# Side-chain replacements in a minibinder against muconolactone delta-isomerase

The target is muconolactone delta-isomerase from Actinomycetes.

Target sequence: MRYMANSRIAEGVTPEQLTKFFDGNSVSTEAWELVRHRVVTEYAFKVGDVPGIVLFLEVNSPDEASDILNGLPAVQRGLLTFDLDPLGKTMRF

Starting binder sequence: SLADRVVRAFVDMVKNAVDYFKPGDDAGALLYFIVGFHYPFLKELAGEEGLRQFLDALKERAREKGKPEAVKVLEELKRKLIARFRRENQ

This is the structural model for those sequences.
């Protein structure tokens, strides 16, 4: 089943916290492992007024999706949160 | 080469973060996050030269779009990420 996970920068997180985390951590190494194992099938950055990342997950349940997202270092550090939505089939023209 | 195609794809993936860059309190940190997110992918798939090419291409995009503050952020990112790459590959 396919899920859309839409991130937000967590409340109260400062620019300094984000740059410090990125300098010292490999948050995208965990994301890269998920891509390599075909758990994350697509991603996109939001670049408008509401910044964040959108992940598309191919997993068997919403609990599995939540467990994967909660294992991400940026989530464990309280820097990002994700909203999770199940998706139907994609229409392509 | 595969590395060149990876670099071009990642530039295309994130160049709109440069295009939408707005000077402000959070703008540098956001660009830091979006661009730096691709470090482990580039480290594995394209090496140090690919990482340099990626950051140089985004800096050029920022210059083309008239965004000197984005150029400064990308220059700092380049310095930091190249130093990090070299530490991790000792």
């Amino acid at each position: 089943m396919r899920y859309m996970a839409n991130s937000r920068i967590a409340e109260g997180v400062t620019p300094e916290q984000l740059t410090k985390f990125f300098d010292g951590n490999s948050v995208s190494t965990e994301a890269w492992e998920l891509v390599r194992h075909r758990v994350v099938t697509e991603y996109a950055f939001k670049v408008g007024d509401v910044p964040g990342i959108v992940l598309f997950l191919e997993v068997n349940s919403p609990d599995e999706a939540s467990d994967i997202l909660n294992g991400l270092p940026a989530v464990q550090r309280g820097l990002l949160t994700f909203d999770l939505d199940p998706l139907g089939k994609t229409m392509r023209f | 080469s595969l590395a060149d195609r990876v670099v071009r794809a990642f530039v295309d993936m994130v160049k709109n973060a440069v295009d939408y860059f707005k000077p402000g309190d959070d703008a540098g940190a956001l660009l830091y996050f979006i661009v730096g997110f691709h470090y482990p992918f580039l480290k594995e798939l394209a090496g140090e030269e690919g990482l340099r090419q990626f950051l140089d291409a985004l800096k050029e995009r920022a210059r083309e779009k008239g965004k000197p503050e984005a150029v400064k952020v990308l220059e700092e990112l380049k310095r930091k990420l190249i130093a990090r790459f070299r530490r991790e590959n000792q």

Every structure and outcome described here is a computed view of the interface, not a laboratory measurement.

## Trial 1: M13F

M13F brings no predicted change from the starting design, which remains the best design so far. In the binder's first helix, M13 rests against target Y43. Phenylalanine keeps that contact and also reaches target F45. Nearby, binder F41 gains target V35, while binder F37 loses its packing against target S28 and binder L45 leaves target W32. The gains and losses appear to cancel.

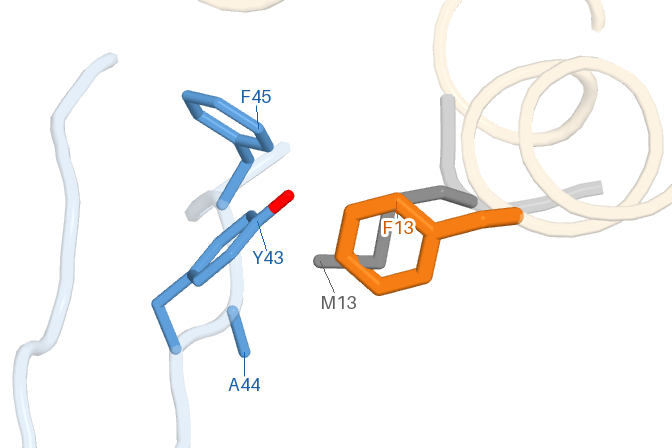
M13F beside target Y43, A44 and F45, with the old side chain in gray, the new one in orange and target residues in blue. In every panel, a dashed line is a polar contact in that particular model; a bond that most other predictions lack is treated as absent in the text.

## Trial 2: D25Y

The calculations indicate that D25Y is roughly neutral toward complex formation, and it is not kept. Binder D25 lies in a loop and only grazes target P15. Tyrosine settles against that proline, as aromatic rings often do. Binder V14 also gains target F45, while binder F37 loses its packing against target S28. Covering P15 more fully seems to offer no net benefit.

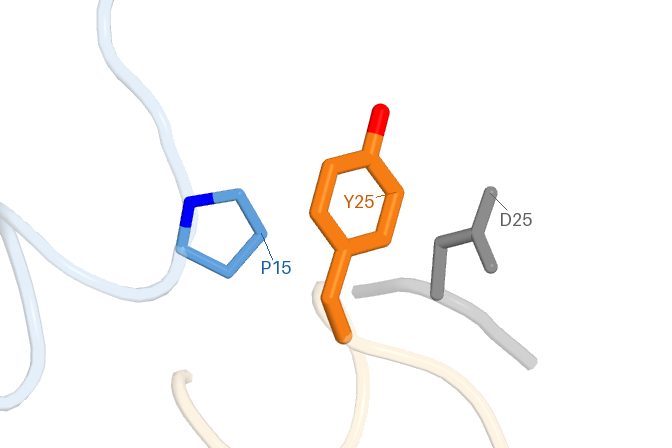
D25Y beside target P15.

## Trial 3: F37N

The binder with F37N is predicted to be a far weaker candidate than the best design so far. From the second helix, binder F37 lies among target S28, A31, Y43, F45 and I53, and makes a backbone hydrogen bond to S28. The asparagine variant cannot be placed reliably on the target, so its contacts are unknown. A small polar amide is probably a poor substitute for a ring in such largely nonpolar surroundings.

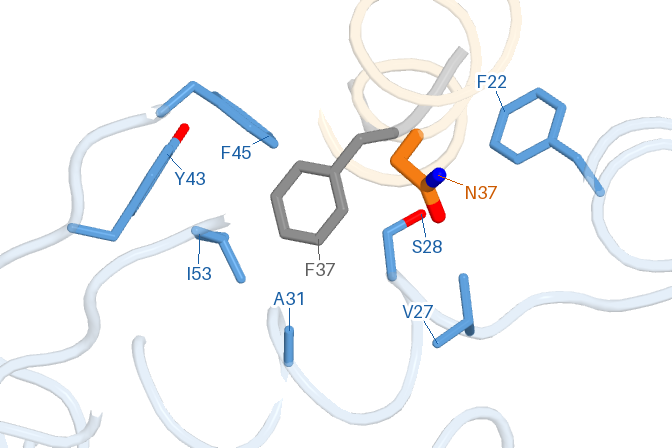
F37N, with the variant laid onto the earlier design's pose, among target F22, V27, S28, A31, Y43, F45 and I53.

## Trial 4: F33R

With the best design so far as the baseline, F33R sharply lowers predicted affinity. Binder F33 sits one helical turn from F37 and meets target F45 ring to ring. With arginine, the prediction again yields no dependable arrangement of the complex. The likely cause is the loss of aromatic packing, compounded by the cost of drawing a charged group out of water and onto a hydrophobic surface.

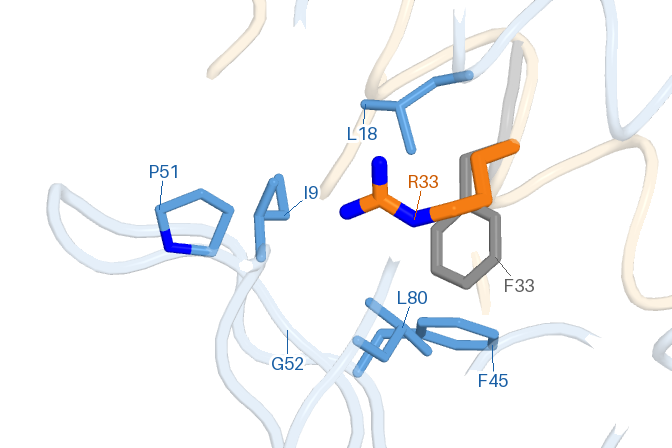
F33R, with the variant laid onto the earlier design's pose, near target I9, L18, F45, P51, G52 and L80.

## Trial 5: F41I

Modelled in complex with the target, the F41I variant appears to be a stronger binder, and it becomes the best design so far. In the second helix, binder F41 touches target W32 and Y43, whereas isoleucine touches only W32.

The contacts around that tryptophan are redistributed. Binder F10 and F37 now lie against it, and F37 adds a backbone hydrogen bond to it. Binder E44 and L45 lose their contacts with it, including the hydrogen bond from E44. The smaller side chain may let W32 settle closer to the center of the interface.

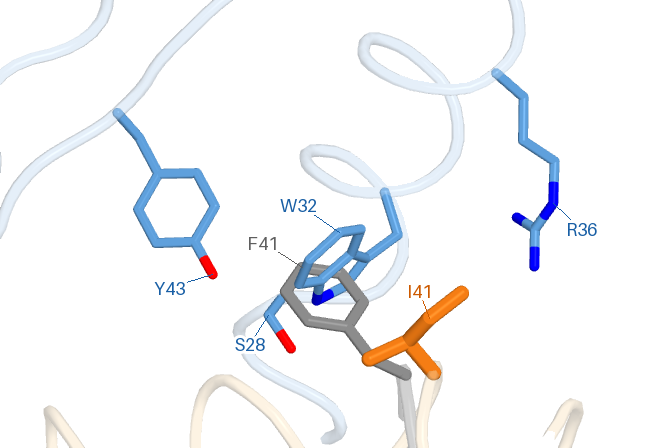
F41I with target S28, W32, R36 and Y43.

## Trial 6: K80Y

K80Y is a predicted regression from the best design so far. In the fourth helix, binder K80 forms a salt bridge with target D23. Tyrosine lies against target T19 and D23, hydrogen bonding to D23 and to the backbone of T19. Binder Y32 gains target P15 and L18, and binder R87 takes up a salt bridge with D23, while binder P40 loses target W32.

So many new contacts do not readily explain a poorer result. The original charge pair may be better placed than its substitutes, and lysine is retained.

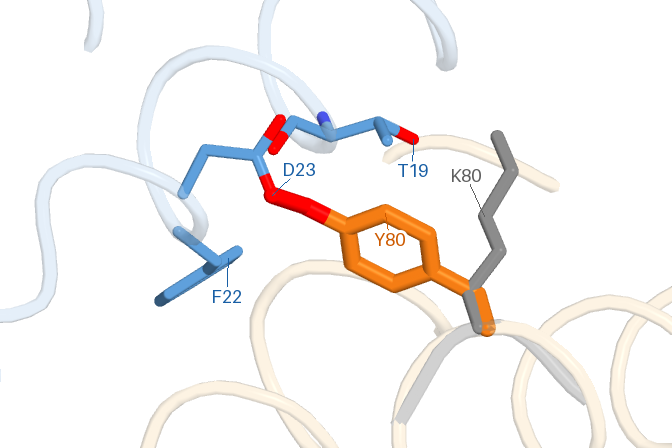
K80Y, with the old binder laid onto the new pose, beside target T19, F22 and D23.

## Trial 7: D25T

The calculations indicate that D25T strongly favors complex formation, and it is carried forward with F41I. Before the replacement, binder D25 leans on target P15; threonine hardly reaches it. Binder M13 and V14 gain target F45, and binder D26 gains target I9. Packing is lost between binder A29 and target P15, binder P40 and target S28, and binder K80 and target D23.

Since threonine itself has so little contact with the target, the benefit is probably indirect. A short, branched, uncharged residue may shape the loop so that the flanking helices sit better.

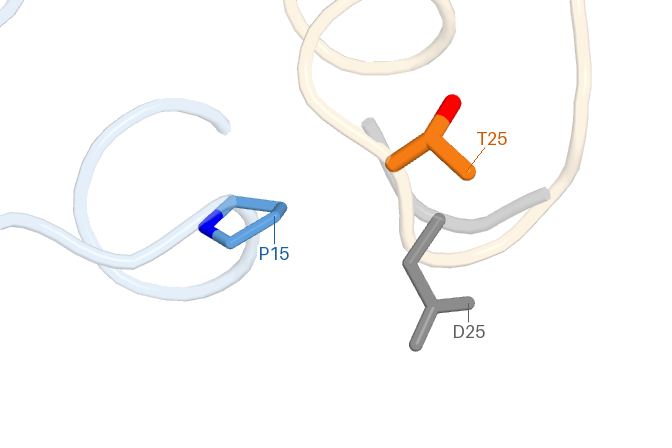
D25T beside target P15.

## Trial 8: I34Q

Relative to the best design so far, now F41I+D25T, I34Q lowers predicted affinity. Binder I34, in the second helix, touches target F45, and so does glutamine. However, binder V14 loses F45 and binder L30 loses target V47. The compact, branched shape of isoleucine may support the surrounding packing in a way that a longer, more flexible side chain does not.

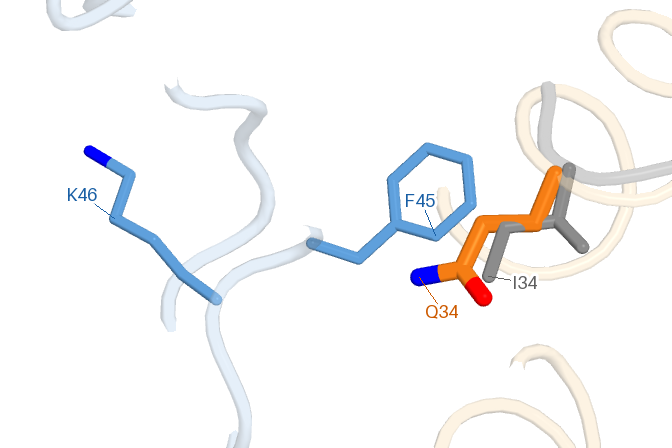
I34Q with target F45 and K46.

## Trial 9: Y32R

The binder with Y32R is expected to bind far more weakly than the best design so far. From the second helix, binder Y32 spans T19, F22 and D23 on a target helix. Arginine keeps T19 and F22 but loses D23, even though its charge could in principle pair with that aspartate. The contact change is modest for so large an effect, but it suggests that a broad, rigid ring suits this surface better than a flexible cation.

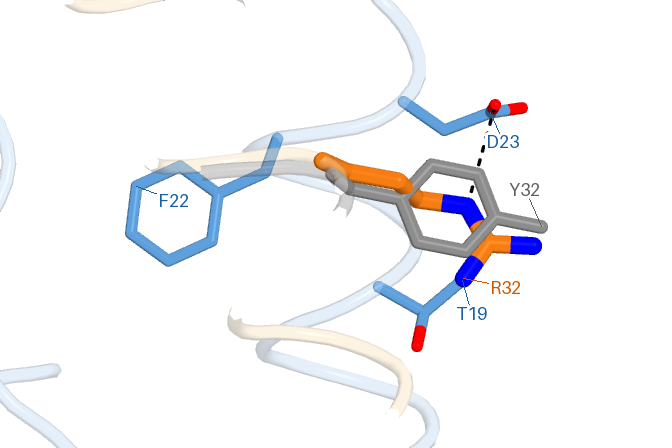
Y32R facing target T19, F22 and D23.

## Trial 10: A29L

In the modelled complex, the A29L variant appears to be a much weaker binder than the best design so far. Binder A29, early in the second helix, fits against target L18 and T19. Leucine meets target P15 and P51 instead, and binder F33 gains target P51, G52 and L80. Meanwhile binder M13, D26 and Y32 lose target F45, I9 and D23, respectively. The extra bulk seems to shift the binder at a point where a methyl group allows close approach.

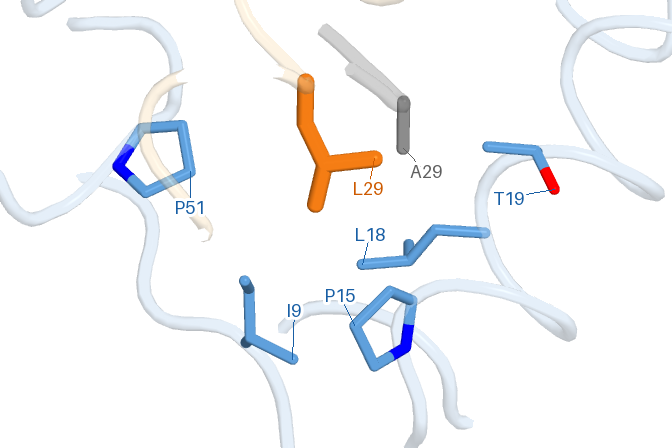
A29L among target I9, P15, L18, T19 and P51.

## Trial 11: Y32K

Y32K is a large predicted step back from the best design so far. Where binder Y32 covers target T19, F22 and D23, lysine retains only T19. Binder M13 also loses target F45, and binder D26 loses target I9 and P51, although binder P40 regains target S28. Neither lysine nor arginine pairs with D23 from this position, which supports the inference that coverage by the ring matters more here than opposite charge.

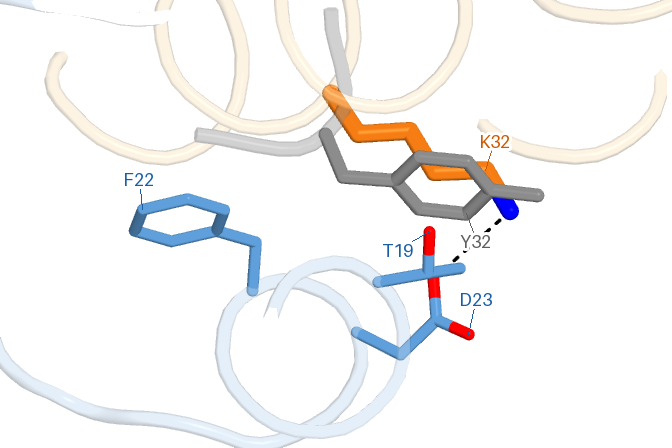
Y32K facing target T19, F22 and D23.

## Trial 12: A29M

The calculations indicate that A29M strongly disfavors complex formation compared with the best design so far. Methionine keeps alanine's contact with target L18, gives up T19 and extends to target V13, T14 and P15. Binder F33 trades target F22 for L80, and binder Y32 loses target D23. Binder L77 gains target F22, and binder R84 hydrogen bonds to its backbone. As with leucine, the larger residue finds new partners, apparently at the expense of the second helix's fit.

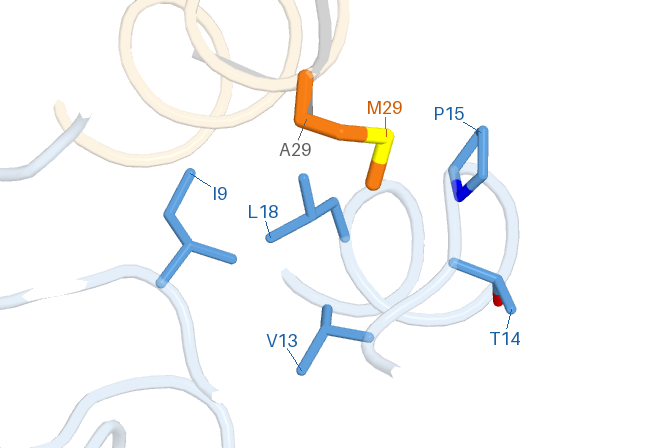
A29M, with the old binder laid onto the new pose, near target I9, V13, T14, P15 and L18.

## Trial 13: I34L

The binder with I34L is predicted to be a weaker candidate than the best design so far. Leucine, like isoleucine, touches target F45, and binder L81 and R84 gain contacts with target G24. Yet binder V14 loses F45, just as it does with glutamine at position 34. Because leucine matches isoleucine in size and nonpolar character, the preference probably depends on where the side chain branches.

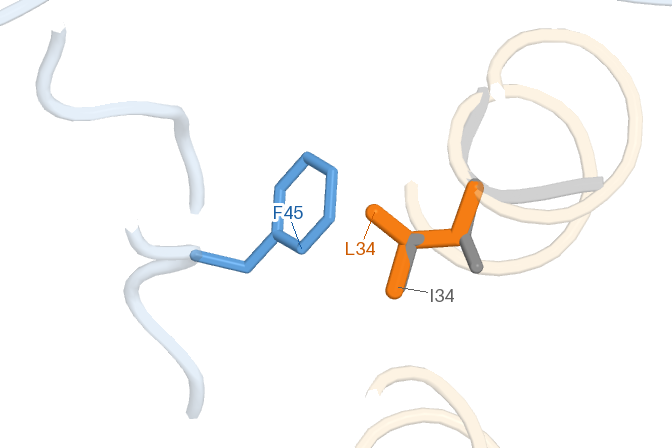
I34L beside target F45.

## Trial 14: L30F

With the best design so far as the baseline, L30F raises predicted affinity, and it joins F41I+D25T. In the second helix, binder L30 touches target V47 and P51. Phenylalanine keeps P51, gives up V47 and reaches target I9, F22 and G52. The ring seems to fill nonpolar space that leucine leaves open. In contrast to the enlargements at neighboring position 29, it leaves the other contacts undisturbed.

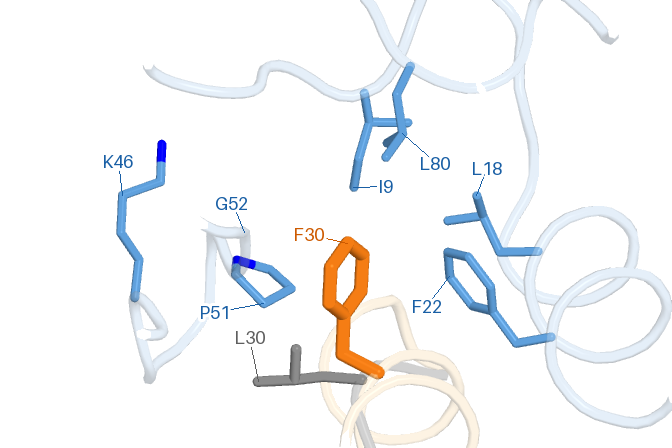
L30F among target I9, L18, F22, K46, P51, G52 and L80.

## Trial 15: F10V

Modelled with the target, the F10V variant seems to bind about as well as the best design so far, and it is not adopted. Binder F10, in the first helix, only brushes target W32 and Y43 at this stage, and valine has no consistent partner on the target. Binder F37 loses its packing and backbone hydrogen bond with target W32, while binder Y39 and R84 gain target V27. Position 10 appears peripheral, and the changes elsewhere may offset one another.

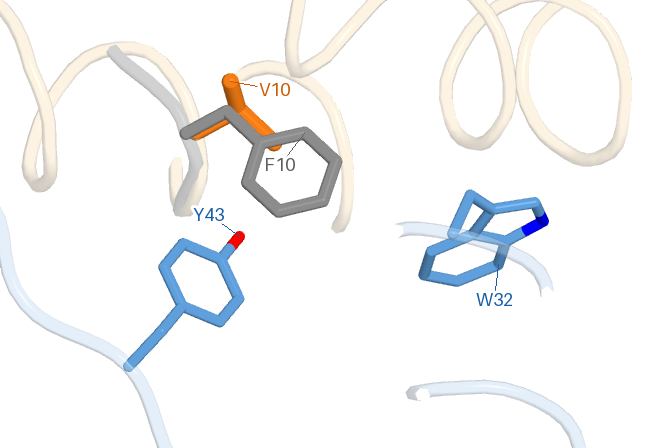
F10V near target W32 and Y43.

## Trial 16: F33W

F33W is a predicted regression from the best design so far. Binder F33 now sits among target F22, V27, F45 and I53, and tryptophan keeps all of these except V27. An aromatic replacement preserves much of the packing, but the larger indole seems to match the space less well than a phenyl ring.

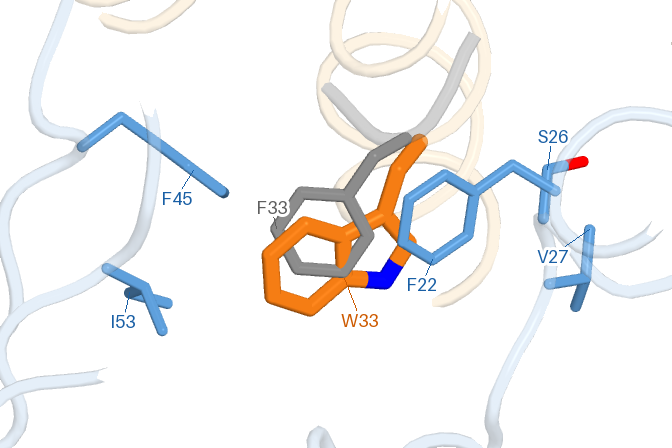
F33W among target F22, S26, V27, F45 and I53.

## Trial 17: T25L

The calculations indicate that T25L strongly disfavors complex formation, so the best design so far keeps threonine. Leucine lies against target P15, which threonine scarcely meets. Binder M13 gains target A44, and binder K22 forms a salt bridge with target D49, but binder V14, Y20 and D26 lose target F45, G48 and I9, respectively. The V14 and D26 contacts are among those that arrive with D25T, consistent with threonine acting through the shape of the loop.

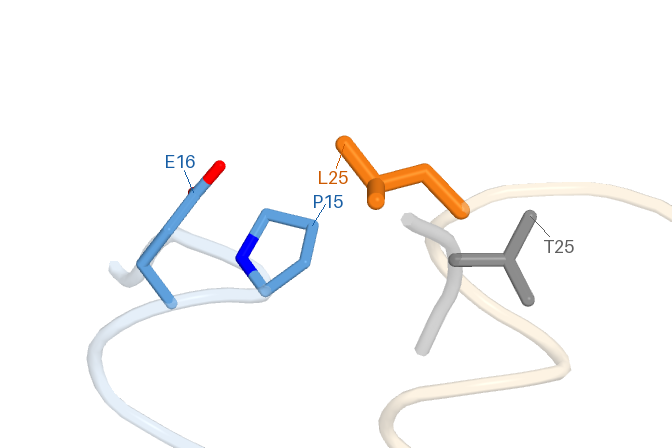
T25L beside target P15 and E16.

## The best design and what the target wants

The best design overall carries D25T+L30F+F41I. It is predicted to bind far better than the starting design, and its interface is modelled with confidence.

Final binder sequence: SLADRVVRAFVDMVKNAVDYFKPGTDAGAFLYFIVGFHYPILKELAGEEGLRQFLDALKERAREKGKPEAVKVLEELKRKLIARFRRENQ

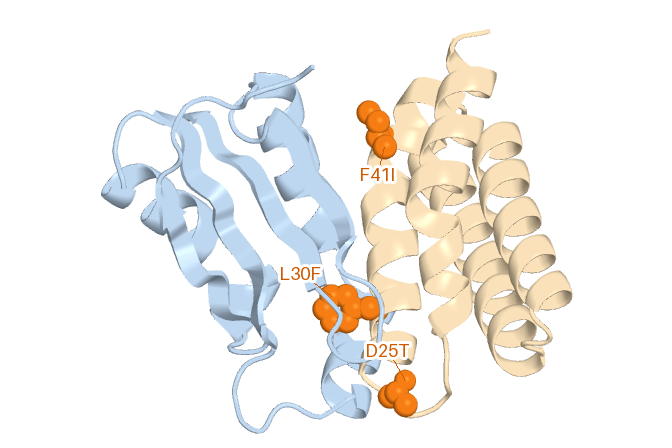
The whole final complex, with the target in pale blue, the binder in pale orange and the side chains of D25T+L30F+F41I as orange spheres.

The predictions favor a largely nonpolar interface carried by the binder's second helix. Phenylalanines at binder positions 30, 33 and 37 cover a surface that includes target I9, F22, V27, Y43, F45 and I53. Binder position 34 prefers isoleucine against target F45, and position 41 prefers isoleucine to phenylalanine beside target W32. Along the target helix bearing L18, T19, F22 and D23, the favored binder residues are a small alanine at 29 and a tyrosine at 32.

Around this core, the modelled complex retains a hydrogen bond from binder H38 to target Y43, and salt bridges from binder E44 to target R36 and from binder K80 to target D23. Of these, only position 80 is varied, and lysine fares better there than tyrosine. At binder loop position 25, threonine is favored although it hardly contacts the target. Positions 10 and 13 in the first helix tolerate the replacements tried.

The predictions argue most strongly against bulk at binder position 29, flexible positive side chains at 32 or 33, and a small polar residue at 37. They also disfavor tryptophan at 33 and glutamine or leucine at 34. Added contacts alone are a poor guide: the calculations favor side chains that fit the available space and let their neighbors sit well on the target.